Nanobody variants against an Actinomycetes acetone carboxylase

The starting design is a nanobody that sits with all three CDR loops against a helix of acetone carboxylase from Actinomycetes, its CDR3 also reaching neighbouring strands.

Target (possibly a single domain): MNSPDSAAFPGSPAPSDAAPVCSAKGCRAAAVWVLAWNNPKLHTPERRKTWLACDEHREHLSSFLDVRGFLKDVVTLAEWESRPPSA

Starting binder: EVQLVESGGGVVQPGGSLRLSCAASGFTIRNYNLYWYRQAAGIERELIASIDRDGYTWYVDSVKGRFTISRDNSENTMYLQMNSLRAEDTGLYYCAARNLKYLRNYRKYWGQGTLVTVSS

A model of the two together, with the target as the first chain:
């Protein structure tokens, strides 16, 4: 579940019927956390990819990214969605 | 009161070996991810090896097969075994620790560094 471009199709009237779901393999719990990350071998330093996490998997998914040096930020989903638009 | 202290740095010939230690005080390392970083002159500090609380290890490609990170929770110490050293391994080596269990404390603790010089 690491695709900012998997938002609703153009023209869709209700793109958010499904609650966001934890990115852990096989998990269907509601996501409450956003893990922002970057792979420096593949991405410019400004690029941010996201994984989503439930409370149960936040630490595990964070650690996976962190030990590889990829983890940039961990914030709540509510905080992420309230961010101002890009200037 | 919280400290990480590196030791074991020194001067060594190419092809030689060194073992670095990182002793923690003021906290126990059991629940921490642990890291070695390296900083060559004029270059940003680079993550080279890490080990999580469960023993999973990661290495940057340039050190894979030559360096081994390990932890000893009973001694509250982490190690970096460095074999087959090359001139490019010269630099300051820092240990770091981070506890990901507590969200509001994602800051790393840092040591002061130990110098490794590989002279040809």
């Amino acid at each position: 579940m690491n695709s900012p471009d998997s938002a609703a199709f153009p023209g869709s009237p209700a793109p958010s019927d499904a609650a966001p779901v934890c990115s852990a393999k096989g998990c269907r719990a509601a996501a409450v956390w956003v893990l922002a990350w970057n792979n420096p071998k593949l991405h410019t330093p400004e690029r941010r990819k996201t994984w989503l996490a439930c409370d149960e998997h936040r630490e595990h998914l964070s650690s996976f990214l962190d030990v590889r040096g990829f983890l940039k930020d961990v914030v709540t989903l509510a905080e992420w969605e309230s961010r101002p638009p890009s200037a | 009161e919280v400290q990480l202290v590196e030791s074991g740095g020194g001067v060594v010939q190419p092809g030689g070996s060194l073992r670095l230690s990182c002793a923690a005080s003021g906290f126990t390392i059991r629940n921490y991810n642990l890291y070695w970083y390296r900083q060559a002159a004029g270059i940003e500090r680079e993550l080279i090896a890490s080990i999580d609380r469960d023993g999973y290890t990661w290495y940057v490609d340039s050190v894979k097969g030559r360096f081994t990170i390990s932890r000893d929770n009973s001694e509250n110490t982490m190690y970096l075994q460095m074999n087959s050293l090359r001139a490019e391994d010269t630099g300051l080596y820092y240990c770091a620790a981070r506890n990901l269990k507590y969200l509001r404390n994602y800051r790393k603790y840092w040591g002061q560094g130990t110098l490794v010089t590989v002279s040809s």

Numbering is sequential along each chain, not by an antibody scheme. CDR1 meets target S63 and D66, and CDR2 meets E59, V67 and R68. CDR3 stretches from target D66 past R58 to W33 and V74. All structures are computed, and each verdict of stronger, weaker or unchanged binding comes from calculation, not measurement. Every variant is made from, and compared with, the best design so far.

1. What follows from Y to L at position 35 and L to I at position 103? Binder Y35, in CDR1, hydrogen-bonds to target D66, while L103, in CDR3, rests against W33, R58 and V74. Result: The variant ranks worse, with no reliable pose. Leucine's inability to keep the D66 bond may contribute.

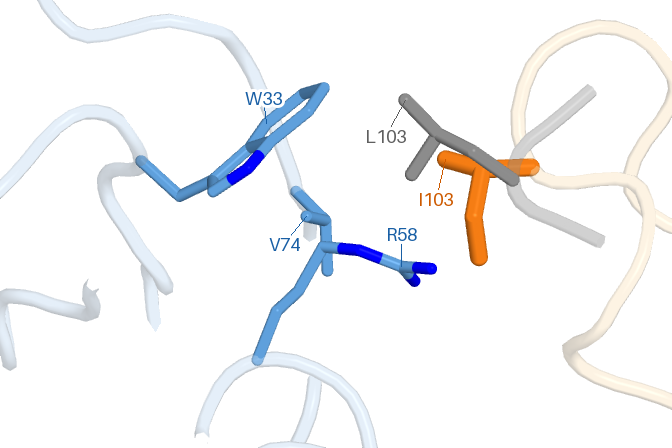
L to I at position 103, overlaid on the earlier pose, with the old side chain gray, the new orange and target W33, R58 and V74 blue. Here and below, any dashes link polar atoms that lie close in one sampled model; the text goes by what most predictions agree on, which may be fewer bonds.

2. How do D to N at position 52, R to S at 98 and L to V at 103 fare? Binder D52, in CDR2, grazes target S63 and V67; R98, in CDR3, forms a salt bridge with D66; L103 contacts W33, R58 and V74. Result: Computed binding goes down sharply, and placement is uncertain. Lost charge pairing and reduced packing are both plausible causes.

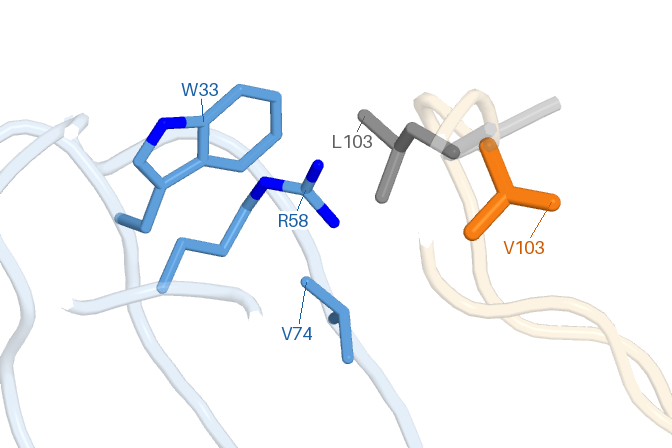
L to V at position 103, near target W33, R58 and V74.

3. What does R to G at position 98 do alone? The arginine lies against target D66 and pairs with its charge. Result: The substitution is predicted to be harmful. No dependable pose emerges, but the drop suggests that the arginine's hold on D66 matters.

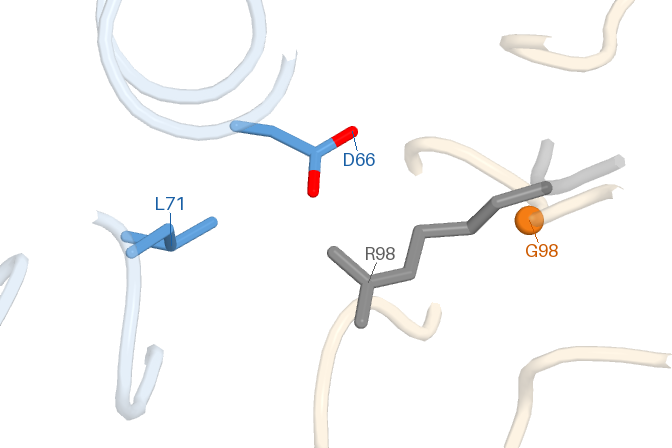
R to G at position 98, beside target D66 and L71.

4. What about S to T at position 50, D to G at 52 and K to G at 101? Binder S50, in CDR2, hydrogen-bonds to the backbone of target V67; D52 brushes S63 and V67; the backbone of K101, in CDR3, bonds to R58. Result: Predicted affinity is lower, with no clear pose. Threonine may crowd the helix, or the glycines may loosen the loops.

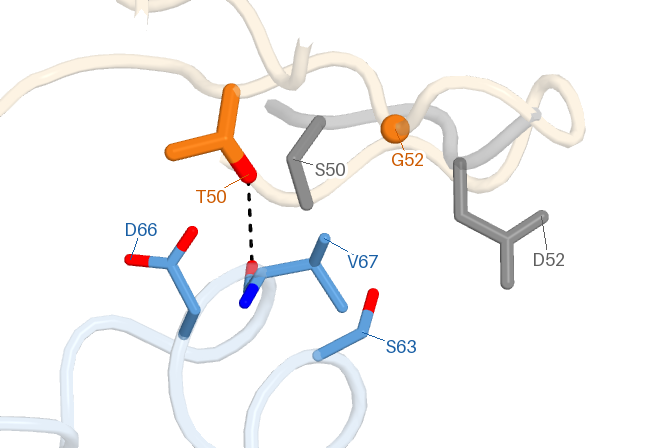
S to T at position 50 and D to G at 52, with target S63, D66 and V67.

5. How do Y to N at position 35, R to H at 53 and W to Y at 58 compare? Binder Y35 bonds to target D66; in CDR2, R53 pairs with E59 and W58 covers V67 and R68. Result: The variant ranks far worse and cannot be placed reliably. The shorter side chains may miss their partners.

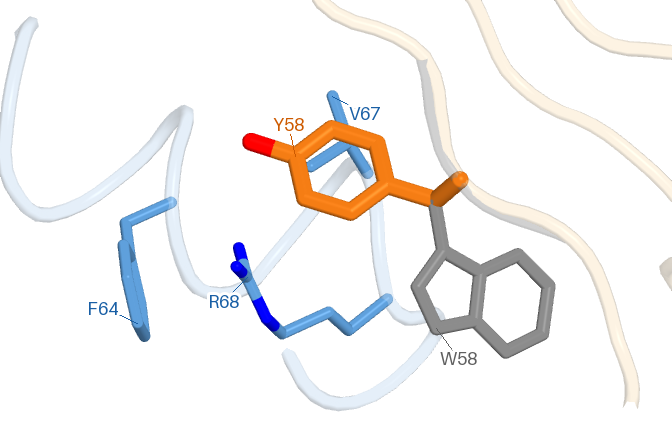
W to Y at position 58, overlaid on the earlier pose by target F64, V67 and R68.

6. What happens with only Y to L at position 35? The tyrosine both touches and hydrogen-bonds to target D66. Result: Predicted affinity is much lower and the pose unresolved, suggesting that D66 needs a polar partner within reach. Contacts do not explain why variant 1, which shares this substitution, suffers less.

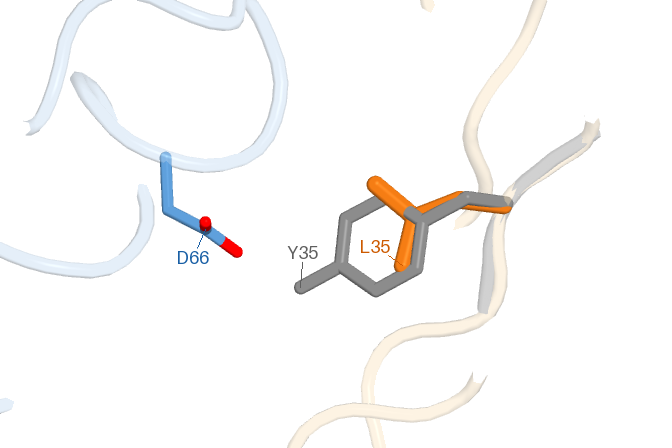
Y to L at position 35, overlaid on the earlier pose by target D66.

7. What comes of L to R at position 100? This CDR3 leucine nestles against target S62, S63 and D66, its backbone bonding to R58. Result: The variant underperforms badly in silico, without a convincing pose. A long, charged side chain may be costly to bury here.

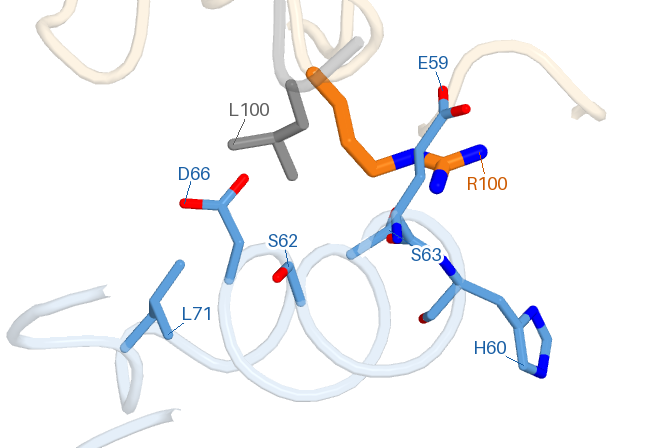
L to R at position 100, overlaid on the earlier pose by target S62, S63 and D66.

8. How does Y to L at position 106 fare? This CDR3 tyrosine hydrogen-bonds to target R58 and leans on V74. Result: Computed binding goes up, making this the best design so far. Binder L106 touches target D73, while K101 loses its backbone bond to R58. Leucine may fit the strand better, though contacts alone hardly explain the gain.

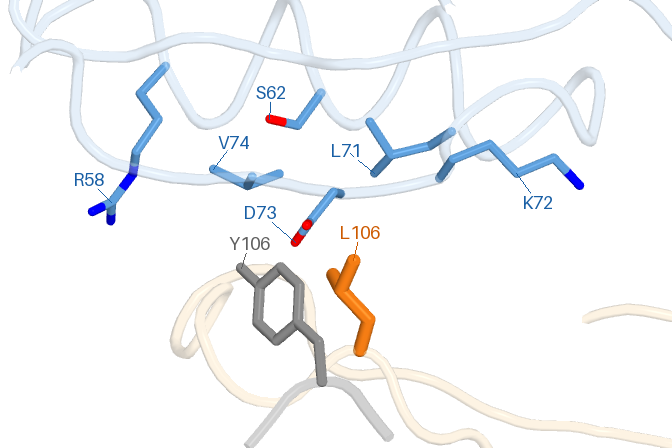
Y to L at position 106, near target R58, D73 and V74.

9. What do N to T at position 31 and L to F at 103 bring? Binder N31, in CDR1, has no lasting contact; L103 now touches target R58 and V74. Result: The pair is predicted to be helpful and is carried forward. Binder T31 stays free, while F103 adds target W33. The larger ring probably fills this patch better, although its effect is not isolated.

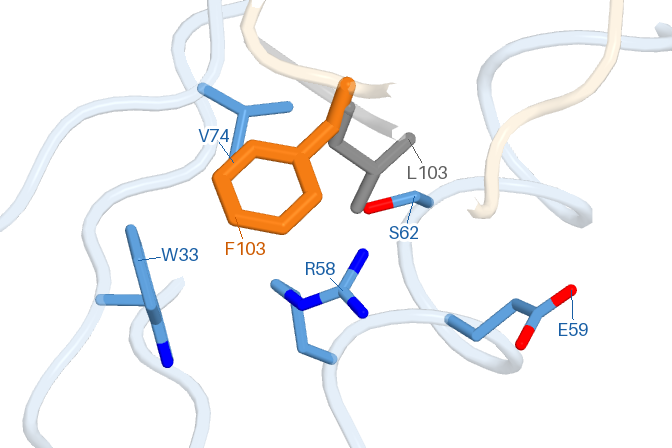
L to F at position 103, near target W33, R58 and V74.

10. What about Y to N at position 35, F to Y at 103 and R to Y at 104? Binder Y35 bonds to target D66; F103 covers W33, R58 and V74; neighbouring R104 touches W33 and pairs with E79. Result: Computed binding goes down steeply, leaving no trustworthy pose. Asparagine may fall short of D66, and tyrosine cannot replace a salt bridge.

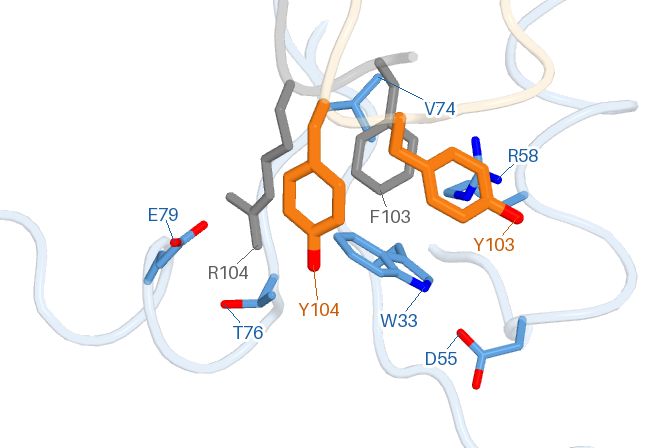
F to Y at position 103 and R to Y at 104, overlaid on the earlier pose by target W33, V74 and E79.

11. How do S to L at position 50 and F to Y at 103 compare? Binder S50 bonds to the backbone of target V67; F103 lies on W33, R58 and V74. Result: The variant ranks far worse, its placement unclear. Leucine may be too bulky, or the added hydroxyl awkward to bury.

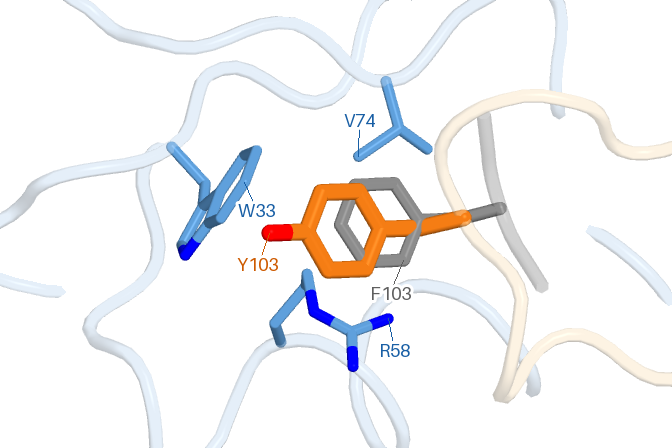
F to Y at position 103, overlaid on the earlier pose by target W33, R58 and V74.

12. What follows from Y to H at position 35, D to N at 54 and K to Y at 101? Binder Y35 bonds to target D66; D54, in CDR2, lacks a steady partner; K101 skims E59. Result: Predicted affinity is much higher, and all three are kept. Binder H35 preserves the D66 bond, Y101 lies against E59 and N54 stays free. Binder L47, R53 and L100 gain packing against target R68, E59 and L71 respectively, while L100 leaves S63 and R104 loses its E79 salt bridge. A compact histidine and a broad tyrosine may allow closer seating, but the credit cannot be divided.

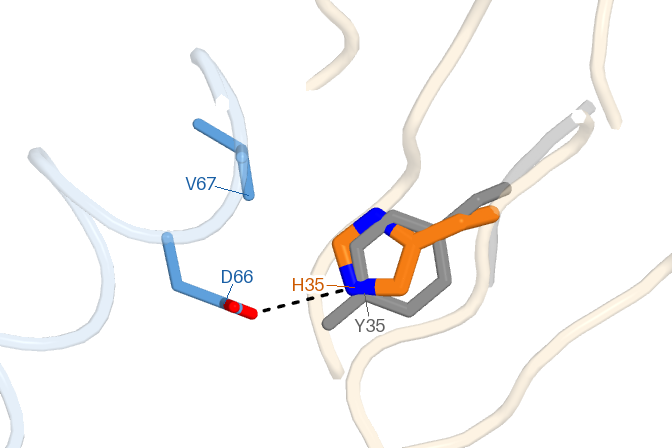
Y to H at position 35, beside target D66 and V67.

13. What do R to N at position 53, R to N at 98 and L to E at 100 do? The arginines pair with target E59 and D66; binder L100 contacts S62, D66 and L71. Result: The set is predicted to be very harmful and yields no settled pose. Removing positive charges and adding a negative one probably suits this acidic stretch poorly.

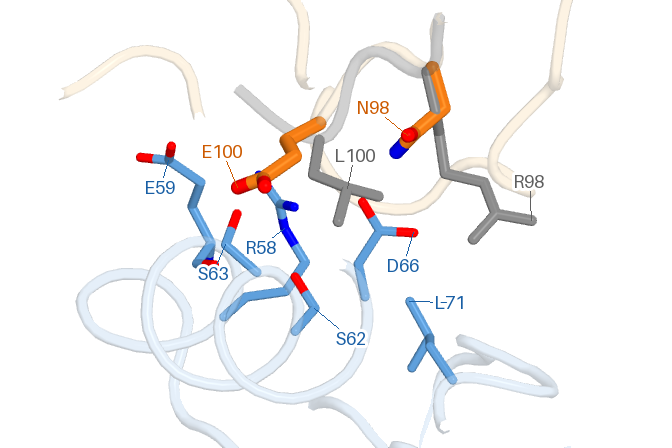
L to E at position 100 and R to N at 98, overlaid on the earlier pose by target S62, D66 and L71.

14. How about S to W at position 50, Y to V at 101 and F to M at 103? Binder S50 meets target V67, Y101 meets E59, and F103 meets W33, R58 and V74. Result: The variant underperforms heavily in silico, its pose uncertain. Tryptophan may clash where serine fits, and the other substitutions give up aromatic packing.

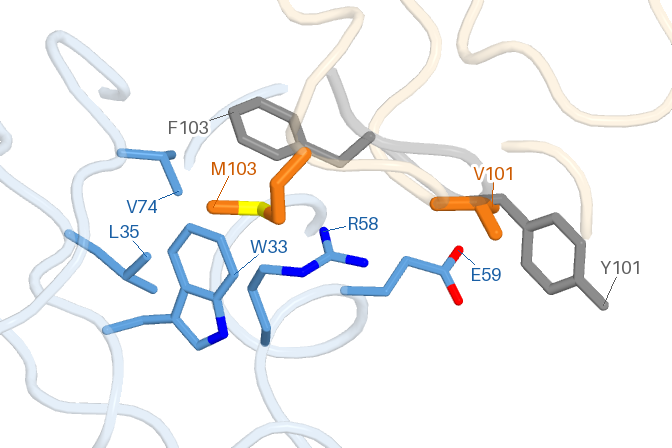
F to M at position 103 and Y to V at 101, overlaid on the earlier pose by target W33, E59 and V74.

15. What comes of R to P at position 53 and W to Y at 58? Binder R53 pairs with target E59; W58 covers V67 and R68. Result: Predicted affinity is far lower. Binder P53 loses E59 while Y58 retains both partners; Y56 stops packing against R68 and L100 regains S63. The missing salt bridge is a likely contributor.

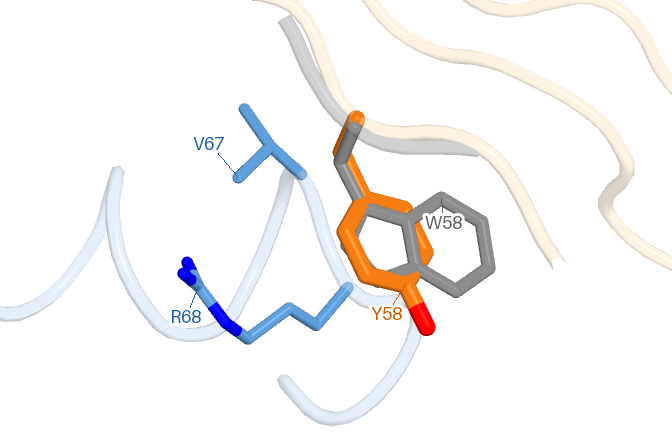
W to Y at position 58, beside target V67 and R68.

16. How does L to Y at position 100 fare? The leucine sits among target S62, D66 and L71, its backbone bonded to R58. Result: The variant ranks far worse. Tyrosine keeps these contacts and adds a hydrogen bond to D66, but binder F103 loses target R58 and V74. The extra bulk may displace the loop.

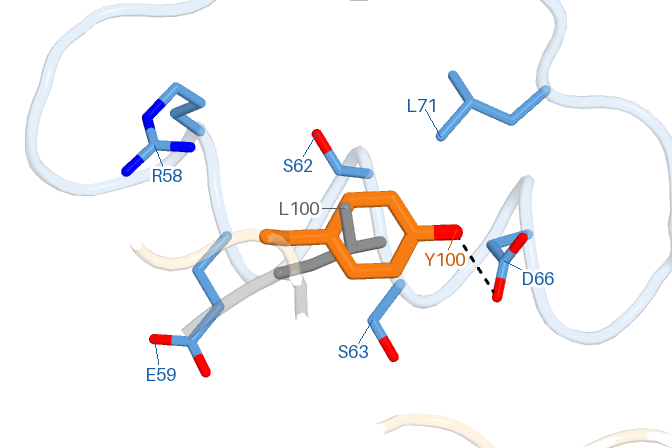
L to Y at position 100, near target S62, D66 and L71.

17. What about N to G at position 33 and D to K at 52? Binder N33, in CDR1, hydrogen-bonds to target S63 and D66; D52 just reaches V67. Result: Computed binding goes down greatly, with no credible placement. Glycine cannot supply those side-chain bonds, and lysine may crowd the helix.

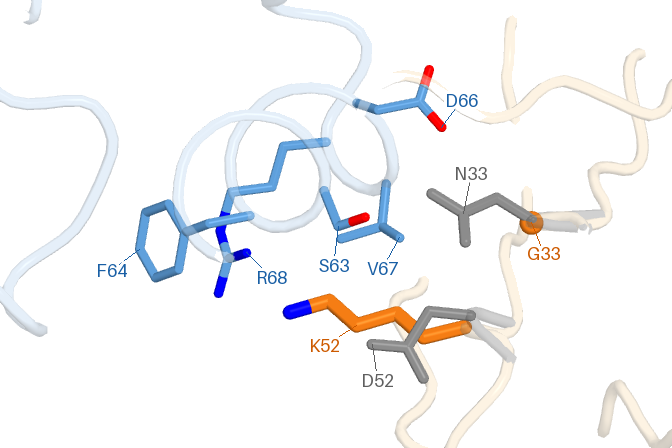
D to K at position 52 and N to G at 33, overlaid on the earlier pose by target S63, D66 and V67.

18. What do W to E at position 58, R to H at 98 and K to N at 108 bring? Binder W58 covers target V67 and R68; R98 pairs with D66, which K108, in CDR3, only grazes. Result: The variant ranks far worse. Binder E58 keeps its packing and adds a salt bridge to R68, H98 hydrogen-bonds to D66, and N108 is free. Among other shifts, binder L47 and Y56 lose packing against R68, and L100 leaves L71. The new polar contacts apparently cannot repay the lost ring and D66 charge pair.

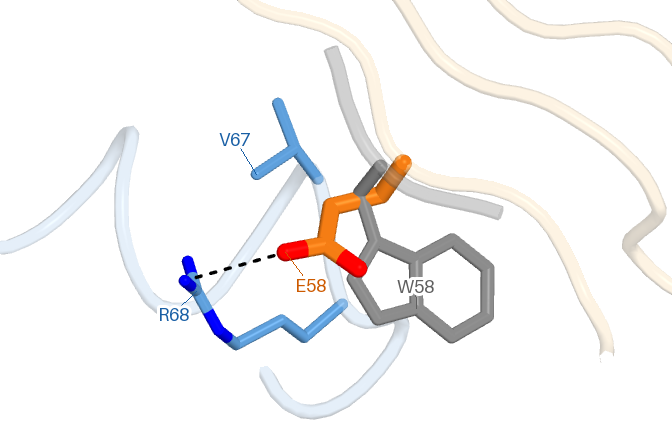
W to E at position 58, beside target V67 and R68.

The best design overall is variant 12: EVQLVESGGGVVQPGGSLRLSCAASGFTIRTYNLHWYRQAAGIERELIASIDRNGYTWYVDSVKGRFTISRDNSENTMYLQMNSLRAEDTGLYYCAARNLYYFRNLRKYWGQGTLVTVSS

It carries T31, H35, N54, Y101, F103 and L106, ranks far better than the start and has a confidently predicted interface.

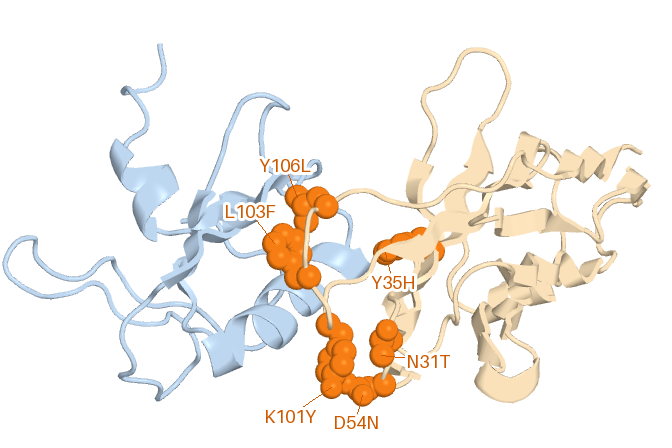
The final complex, with the target pale blue, the binder pale orange and side chains that differ from the start as orange spheres.

The predictions favor a binder that surrounds target D66 with hydrogen bonds from N33 and H35 and a positive charge from R98, and meets target E59 with R53 and Y101. At target V67 and R68, they favor a small S50 beside aromatic Y56 and W58. In CDR3, they favor hydrophobic side chains of fitting size: L100 on the helix, F103 over target W33, R58 and V74, and L106 along L71, D73 and V74.

Single substitutions support leucine at 106 and warn against leucine at 35, glycine at 98, and arginine or tyrosine at 100. Combined substitutions argue, less directly, against bulk at 50 and against removing the charge at 53. An added hydrogen bond or salt bridge is not predicted to pay when neighbouring packing is lost.